# Nanobody variants against a bacterial plasmid stabilization protein

The target was a bacterial plasmid stabilization protein.

Target sequence: MITLLAKAERDLRRIGPGPQRGRILAGLRDLDAGSDNLDTKALVGSAPWLRLRVGDYRVLYRDTDSAAGVVHVITRIVHRRELDRAVTTLPEG

Starting nanobody, numbered sequentially along the chain: EVQLVESGGGLVQTGDSLRLSCAASGSNIDFNNYAWFRQAPGKQRELVARVSIFGAQNYADFAKVRFTISRDTAKQTVYLQMSSLRPEDTAVYYCAVYEGIRDYWGQGTQVTVSS

Computed backbone of the complex, before any changes:
């Protein structure tokens, strides 16, 4: 399952409608479905944070357990040039 | 502010069908994850089915063939269609919604399947 936090929703709105947002949404649907063809990596030195690559964009998320299974908590969606700055703003823990 | 009310339970015979309903208020059904759970007497609560914000569905093994989760955006309602009911399906059925990091639960509806 996936949930988007308020800041990730704002990030999507800032990107605006178009091919880039369409690809990001497709990547999120694939992550939600548990696809194994996604470009995901742990963020080194920033456990428990992960990133999903979609073209020039990075989806920052972490996993949490729920009674209904694992939830991917989408926290930020940023352009690759903003990744290092965005990582420094992620919540601890 | 999020409220869930289950309905549609009752006493039925083996082989019957039932449709459970979960009316949601204060939640946007298209942008939240929904699940059905059940709890039989003396047992732990167990997942029956879930539907994600993108519509992906997952089922427990006992439910895969006989049960279907769905949602109706216009009515703000989540459904569990149950078919070919068996005595072992006897339980209280709960609806749950996951909004952000919070979970909300309904009061439950009793389903009793007699042989």
């Amino acid at each position: 399952m996936i949930t988007l936090l308020a800041k990730a929703e704002r990030d999507l709105r800032r990107i605006g409608p178009g091919p880039q947002r369409g690809r990001i949404l497709a990547g999120l649907r694939d992550l939600d479905a548990g696809s194994d063809n996604l470009d995901t990596k742990a963020l080194v030195g920033s456990a428990p944070w992960l990133r999903l690559r979609v073209g020039d964009y990075r989806v920052l998320y972490r996993d949490t357990d729920s009674a209904a299974g694992v939830v991917h908590v989408i926290t930020r969606i940023v352009h690759r040039r903003e990744l290092d700055r965005a990582v420094t703003t992620l919540p601890e823990g | 502010e999020v409220q869930l009310v289950e309905s549609g339970g009752g006493l039925v015979q083996t082989g019957d069908s039932l449709r459970l309903s979960c009316a949601a208020s204060g939640s946007n059904i298209d942008f939240n994850n929904y699940a059905w759970f059940r709890q039989a007497p003396g047992k732990q609560r167990e997942l029956v089915a879930r539907v994600s914000i993108f519509g992906a569905q997952n089922y427990a093994d006992f439910a895969k063939v006989r049960f279907t989760i769905s949602r109706d955006t216009a009515k703000q309602t989540v459904y569990l269609q149950m078919s070919s009911l068996r005595p072992e399906d006897t339980a209280v059925y709960y609806c749950a919604v996951y909004e952000g990091i919070r979970d909300y639960w309904g009061q439950g509806t009793q389903v009793t399947v007699s042989s």

All structures and binding outcomes described here were predicted by computer, and none was measured in the laboratory.

## CDR2 and the target helix

The first design carried the swap F54V in CDR2, where the binder's F54 had rested against target I2 on a strand and L28, R29 and D32 on a helix. It was expected to be a much weaker binder than the start, which remained the running best. No reliable pose emerged, so contacts could not be compared, but valine was probably too short to cover this surface.

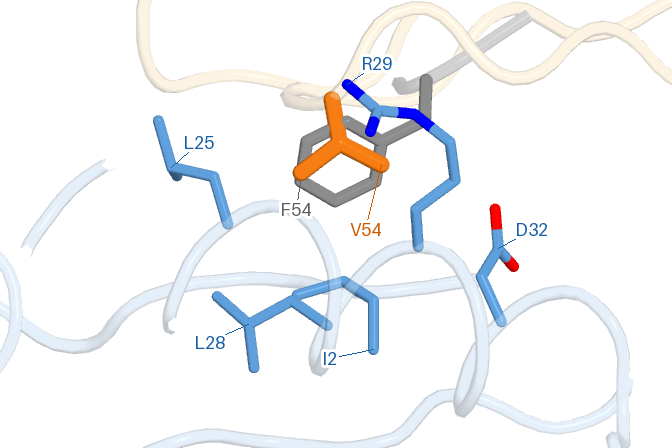
F54V is shown with the old side chain in gray, the new one in orange, and target I2, L25, L28, R29 and D32 in blue. Each close-up shows one of several predicted models, with close polar atoms joined by dashes; the discussion ignores those that don't recur across predictions.

F54M replaced the same ring, between the target's strand and helix, with methionine. This design was expected to bind about as well as the start and was not kept. M54 reached target I2, L28, R29 and D32, although binder R50 lost contact with target M1. A long, flexible, nonpolar side chain could apparently stand in for the ring.

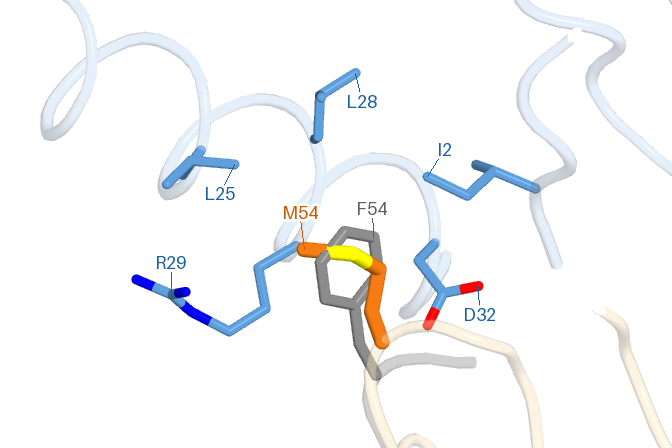
F54M is shown beside target I2, L25, L28, R29 and D32.

## The CDRs across the target's strands and helix

In CDR3, Y98D put aspartate in place of a tyrosine that had lain against target S66 and A68. The result was expected to be a far weaker binder, and it could not be placed on the target with confidence. The likely cost was the exchange of a broad packing surface for a small charged group that prefers water.

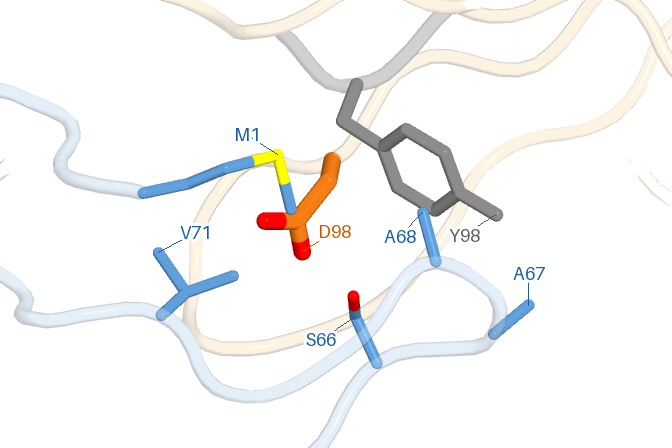
Y98D is shown with target M1, S66, A67, A68 and V71.

N33E altered a CDR1 asparagine that had touched target M1 and hydrogen-bonded to the backbone of target I2. Predicted binding fell sharply, and no dependable complex was obtained. Glutamate is longer, charged and unable to donate a hydrogen bond as an amide does, any of which may have suited the strand poorly.

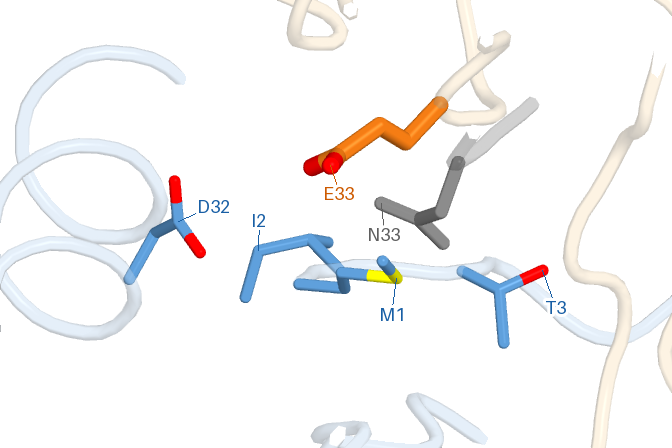
N33E is shown near target M1, I2, T3 and D32.

F54L exchanged the CDR2 ring that had covered target I2, L28, R29 and D32 for leucine. The design was expected to be a much weaker binder, and its pose was uncertain. Since methionine had been tolerated, nonpolar character alone seemed insufficient, and branched leucine may have lacked the necessary reach or shape.

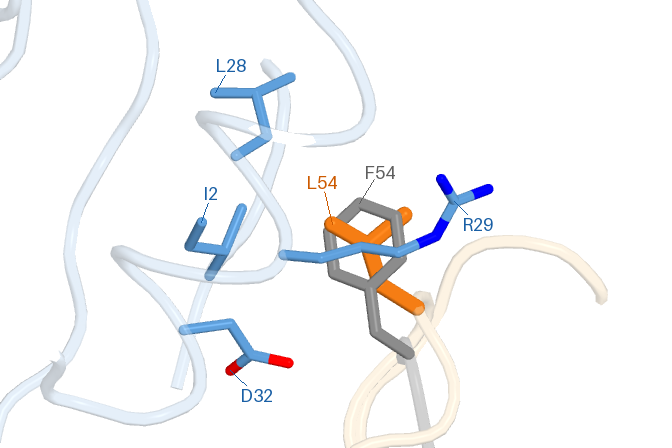
F54L is shown against target I2, L28, R29 and D32.

Y98W enlarged the CDR3 aromatic residue that had contacted target S66 and A68. Expected binding was essentially unchanged, so tyrosine stayed. W98 retained those contacts and extended to target M1, which suggested that the site had room for a larger ring but gained little from it.

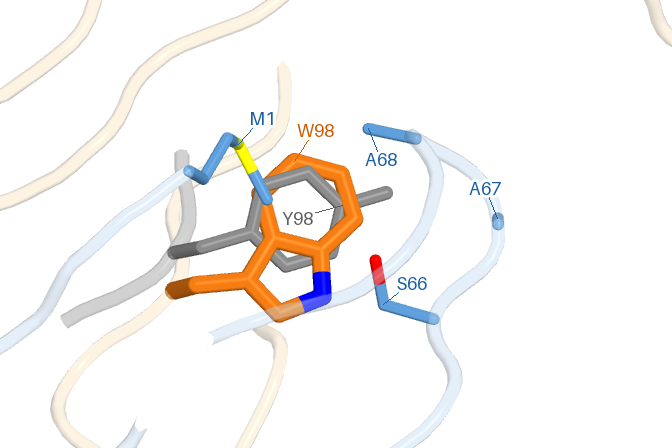
Y98W is shown with target M1, S66, A67 and A68.

N33I placed isoleucine where the CDR1 asparagine had met target M1 and bonded to the I2 backbone. This design was expected to be a binder of similar strength and was not carried forward. The hydrogen bond disappeared, but I33 packed against target M1, T3 and V71, and binder F31 reached target L4. The added packing plausibly offset the lost bond.

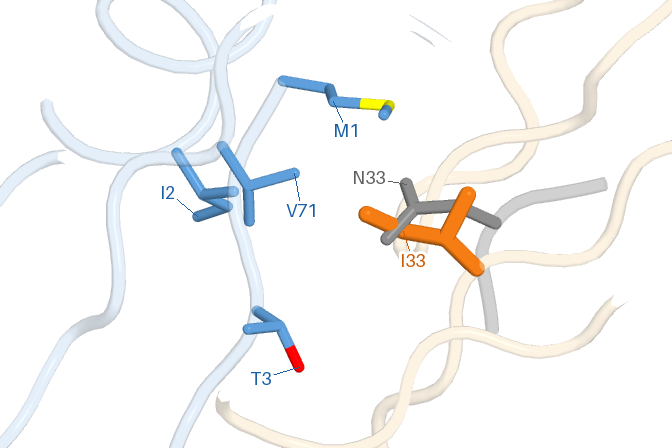
N33I is shown beside target M1, I2, T3 and V71.

I53D introduced an acid at a CDR2 position whose isoleucine had leaned on target I2. A far weaker binder was expected, leaving the start as the running best. No trustworthy pose was found, possibly because a carboxylate is costly to bury against a nonpolar side chain.

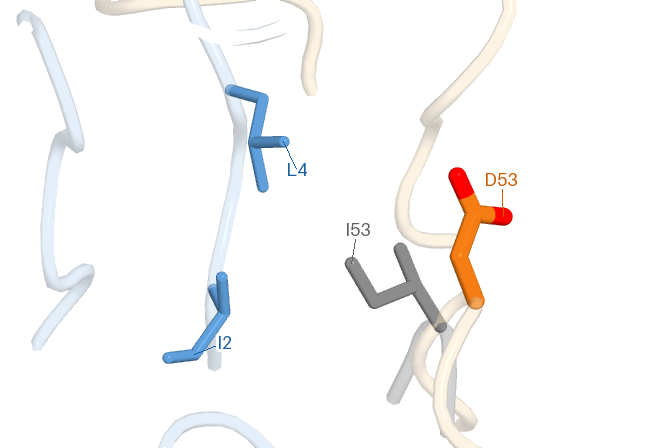
I53D is shown next to target I2 and L4.

## CDR3 and the target's N-terminal segment

G100K added a long, positively charged side chain in CDR3, where glycine had made only a backbone hydrogen bond to target T3. The design was expected to be a much stronger binder and became the running best. K100 hydrogen-bonded to the backbone of target L4, lay along L5 and formed a salt bridge with E9. Binder D103 also gained packing against target S66 and A67 and a hydrogen bond to the A67 backbone. Lysine probably suited the site because its hydrocarbon stem could cover the leucine while its charged tip reached the glutamate.

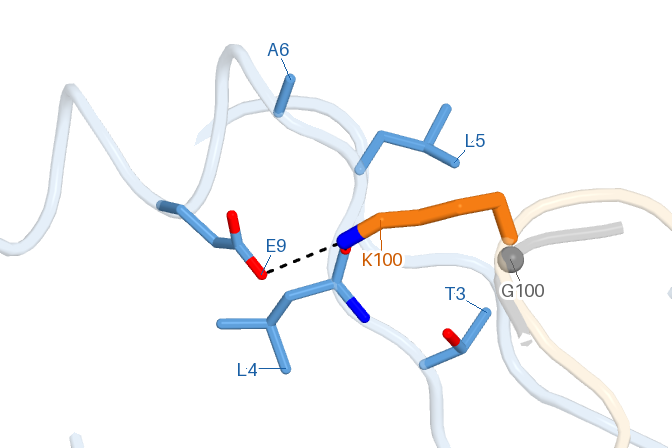
G100K is shown with target T3, L4, L5, A6 and E9.

K100T then substituted threonine for the lysine that engaged target L4, L5 and E9. Relative to the G100K design, it was expected to be a far weaker binder, and lysine was retained. The complex could not be modelled reliably, but a short, neutral side chain presumably had no way to replace the salt bridge.

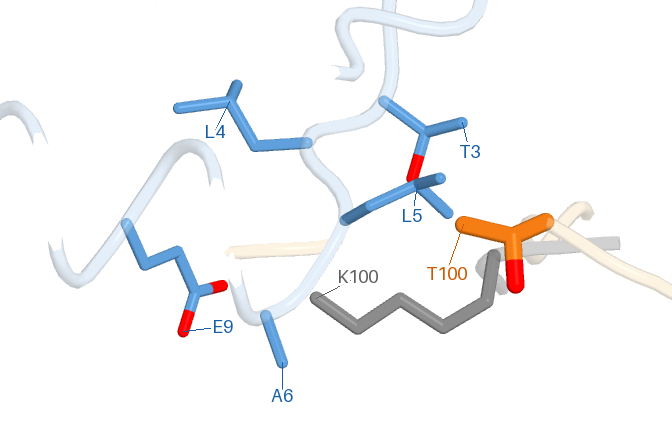
K100T is shown with target T3, L4, L5, A6 and E9.

## CDR2 between target I2 and A33

I53E, made on the G100K background, replaced the isoleucine that had touched target I2 with glutamate. Predicted binding was much weaker, with no convincing pose. Acids of both lengths had now fared poorly here, consistent with a need for nonpolar contact at this strand.

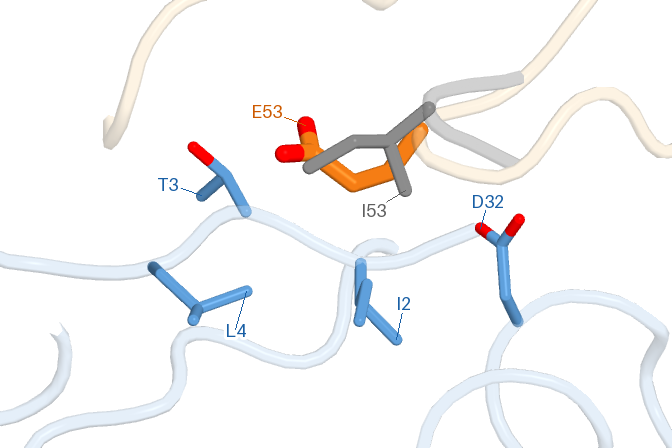
I53E is shown near target I2, T3, L4 and D32.

F54S put a small polar residue in place of the ring that had spanned target I2, L28, R29 and D32. This design was expected to be a much weaker binder than the running best. S54 still touched target R29 and D32 and hydrogen-bonded to D32 through both backbone and side chain, but it reached neither I2 nor L28. The new polar bonds apparently could not repay the lost nonpolar packing.

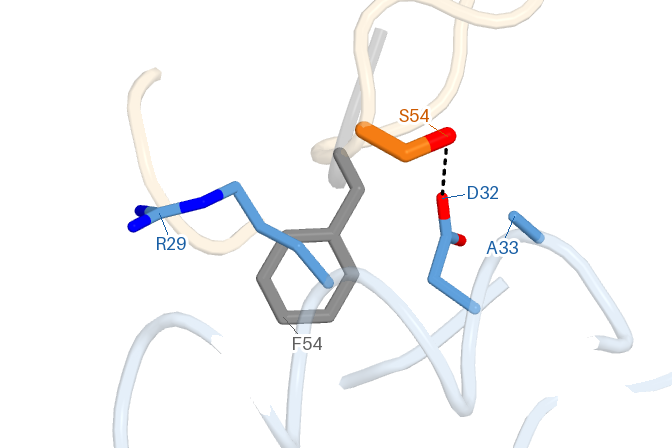
F54S is shown with target R29, D32 and A33, with the old binder laid onto the new pose.

A56I enlarged a CDR2 alanine that had only grazed target D32. The design was expected to be a stronger binder, and G100K/A56I became the running best. I56 settled against target D32 and A33, while binder F54 lost its contact with target I2. The larger side chain likely helped by covering more of the end of the helix.

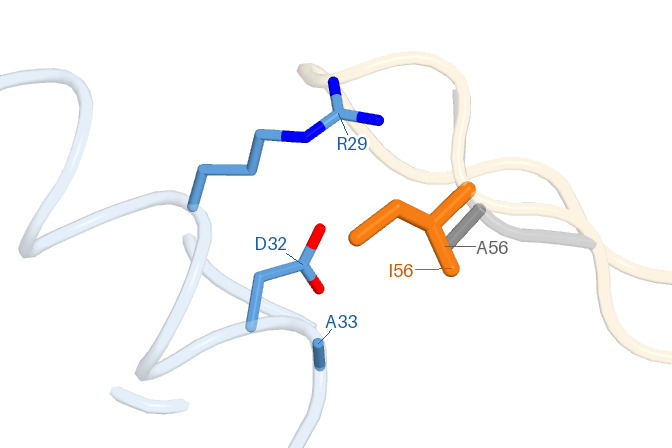
A56I is shown beside target R29, D32 and A33.

## CDR3 and CDR1 along the target strands

Y98R replaced the CDR3 tyrosine, which in the running best now lay against target T3, S66 and V71. A much weaker binder was expected. R98 kept the S66 and V71 contacts and hydrogen-bonded to target T64, but it no longer touched T3, and binder D103 lost its hold on target S66 and A67. Together with the aspartate and tryptophan results, this suggested a preference for an uncharged aromatic ring.

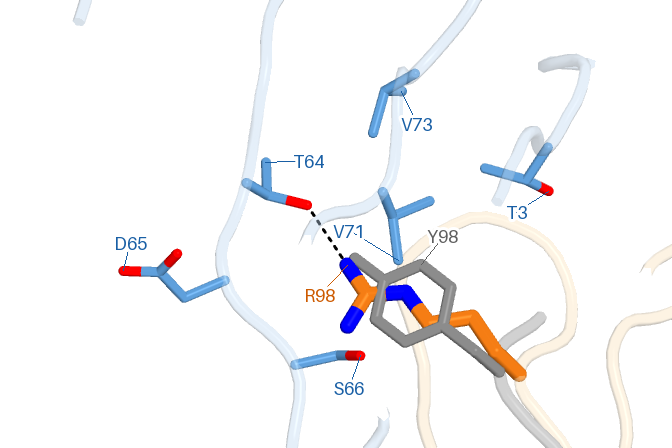
Y98R is shown with target T3, T64, D65, S66, V71 and V73.

R102T changed a CDR3 arginine that had made no persistent contact with the target. The design was expected to be a weaker binder and was set aside. T102 made no lasting contact either. Binder I101 gained packing against target V73, but binder Y98 lost target T3, and binder D103 stopped packing against target S66 and A67. The effect was probably indirect, perhaps through the shape of the loop.

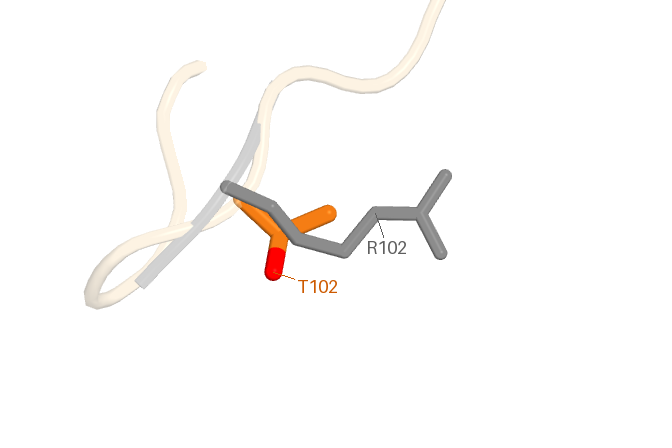
R102T is shown with no target residue close enough to be drawn.

N33T put threonine at the CDR1 position that had contacted target M1 and the I2 backbone. This swap was expected to give a far weaker binder. T33 touched only M1 and made no hydrogen bond. Binder F31 gained backbone hydrogen bonds to target T3 and L4 and packed against L4, but binder K100 lost target L4 and L5, and binder Y98 lost target T3. Threonine seemed to give up asparagine's bond without supplying isoleucine's wider packing, although isoleucine had been tried on an earlier background.

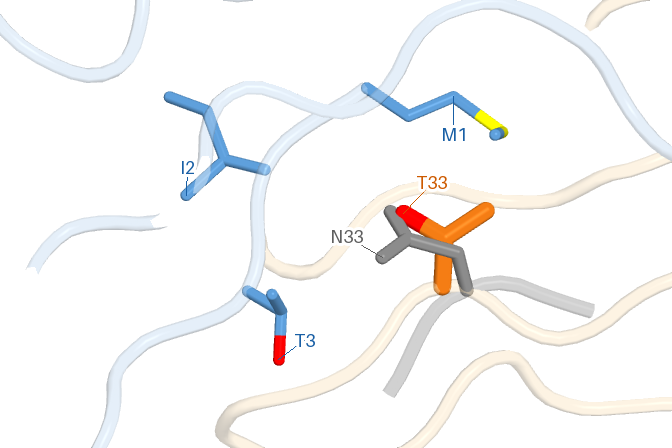
N33T is shown next to target M1, I2 and T3.

K100P introduced proline where the lysine had hydrogen-bonded to target T3 and L4, packed along L5 and paired with E9. It was expected to be a much weaker binder. P100 touched target T3 and L5 but formed neither hydrogen bonds nor a salt bridge. Binder Y98 shifted from target T3 and V71 to A68, and binder D103 lost target S66. As with glycine and threonine, the missing reach and charge were a likely cause, and proline also lacks a backbone NH.

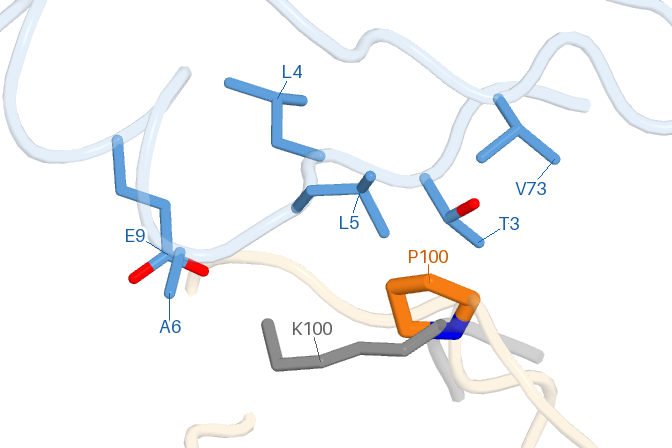
K100P is shown with target T3, L4, L5, A6, E9 and V73.

## The CDR3 and CDR2 margins

I101V shortened a CDR3 side chain that had no stable contact with the target. Expected binding stayed about the same, and the swap was not adopted. V101 likewise made no consistent contact, so the removed carbon had probably contributed little.

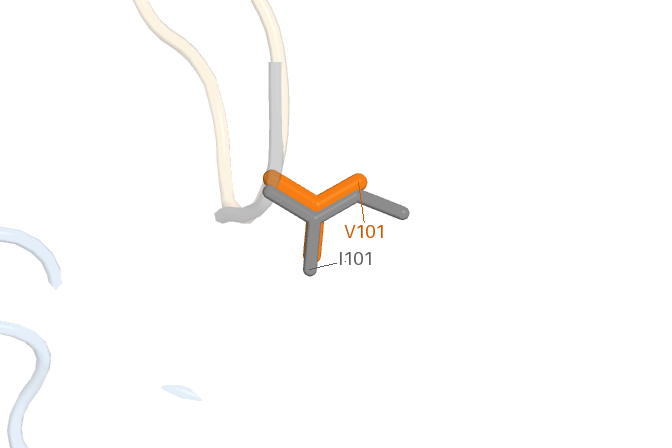
I101V is shown with no target residue near enough to be drawn.

I56L replaced the CDR2 isoleucine resting on target D32 and A33 with its isomer. The design was expected to be about as strong a binder as the running best, which kept isoleucine. L56 covered the same target residues, suggesting that nonpolar bulk mattered more here than the position of the branch.

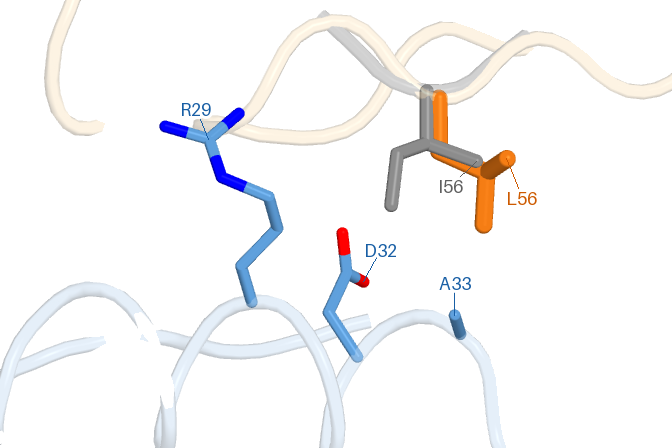
I56L is shown beside target R29, D32 and A33.

## The whole interface

The best design overall was A56I/G100K. It was expected to be a much stronger binder than the start, and its interface was predicted with confidence.

Final sequence: EVQLVESGGGLVQTGDSLRLSCAASGSNIDFNNYAWFRQAPGKQRELVARVSIFGIQNYADFAKVRFTISRDTAKQTVYLQMSSLRPEDTAVYYCAVYEKIRDYWGQGTQVTVSS

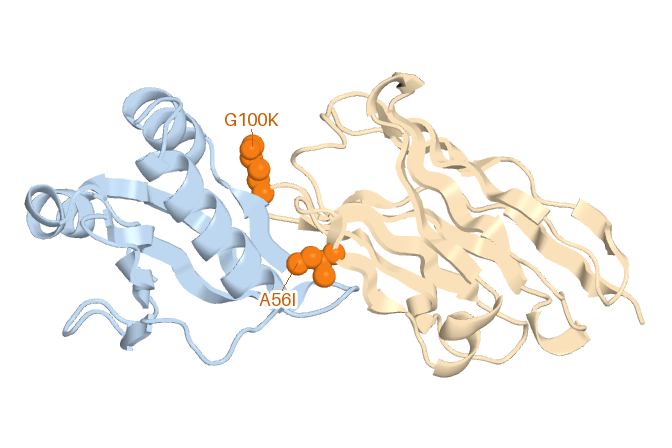
The final complex is shown with the target in pale blue, the binder in pale orange, and the side chains changed by A56I/G100K as orange spheres.

In the binder's CDR3, the predictions favored lysine at position 100, long enough to lie along target L5 and pair with E9, and an aromatic ring at position 98 beside target S66. In CDR2, they favored phenylalanine or methionine at position 54 against the target helix, isoleucine at 53 against target I2, and isoleucine or leucine at 56 over target D32 and A33. CDR1 position 33 accepted either asparagine, bonded to the target backbone, or isoleucine with broader packing. Binder F37, R50, D103 and W105 lined the target's A67–A68 loop, and binder S52 hydrogen-bonded to target D32, but none of these was varied.

The predictions disfavored acids at binder positions 33, 53 and 98, arginine at 98, valine, leucine or serine at 54, proline at 100, and threonine at 33, 100 or 102. Overall, they favored a binder that preserved nonpolar packing on the target's strands and helix and placed a positive charge within reach of target E9.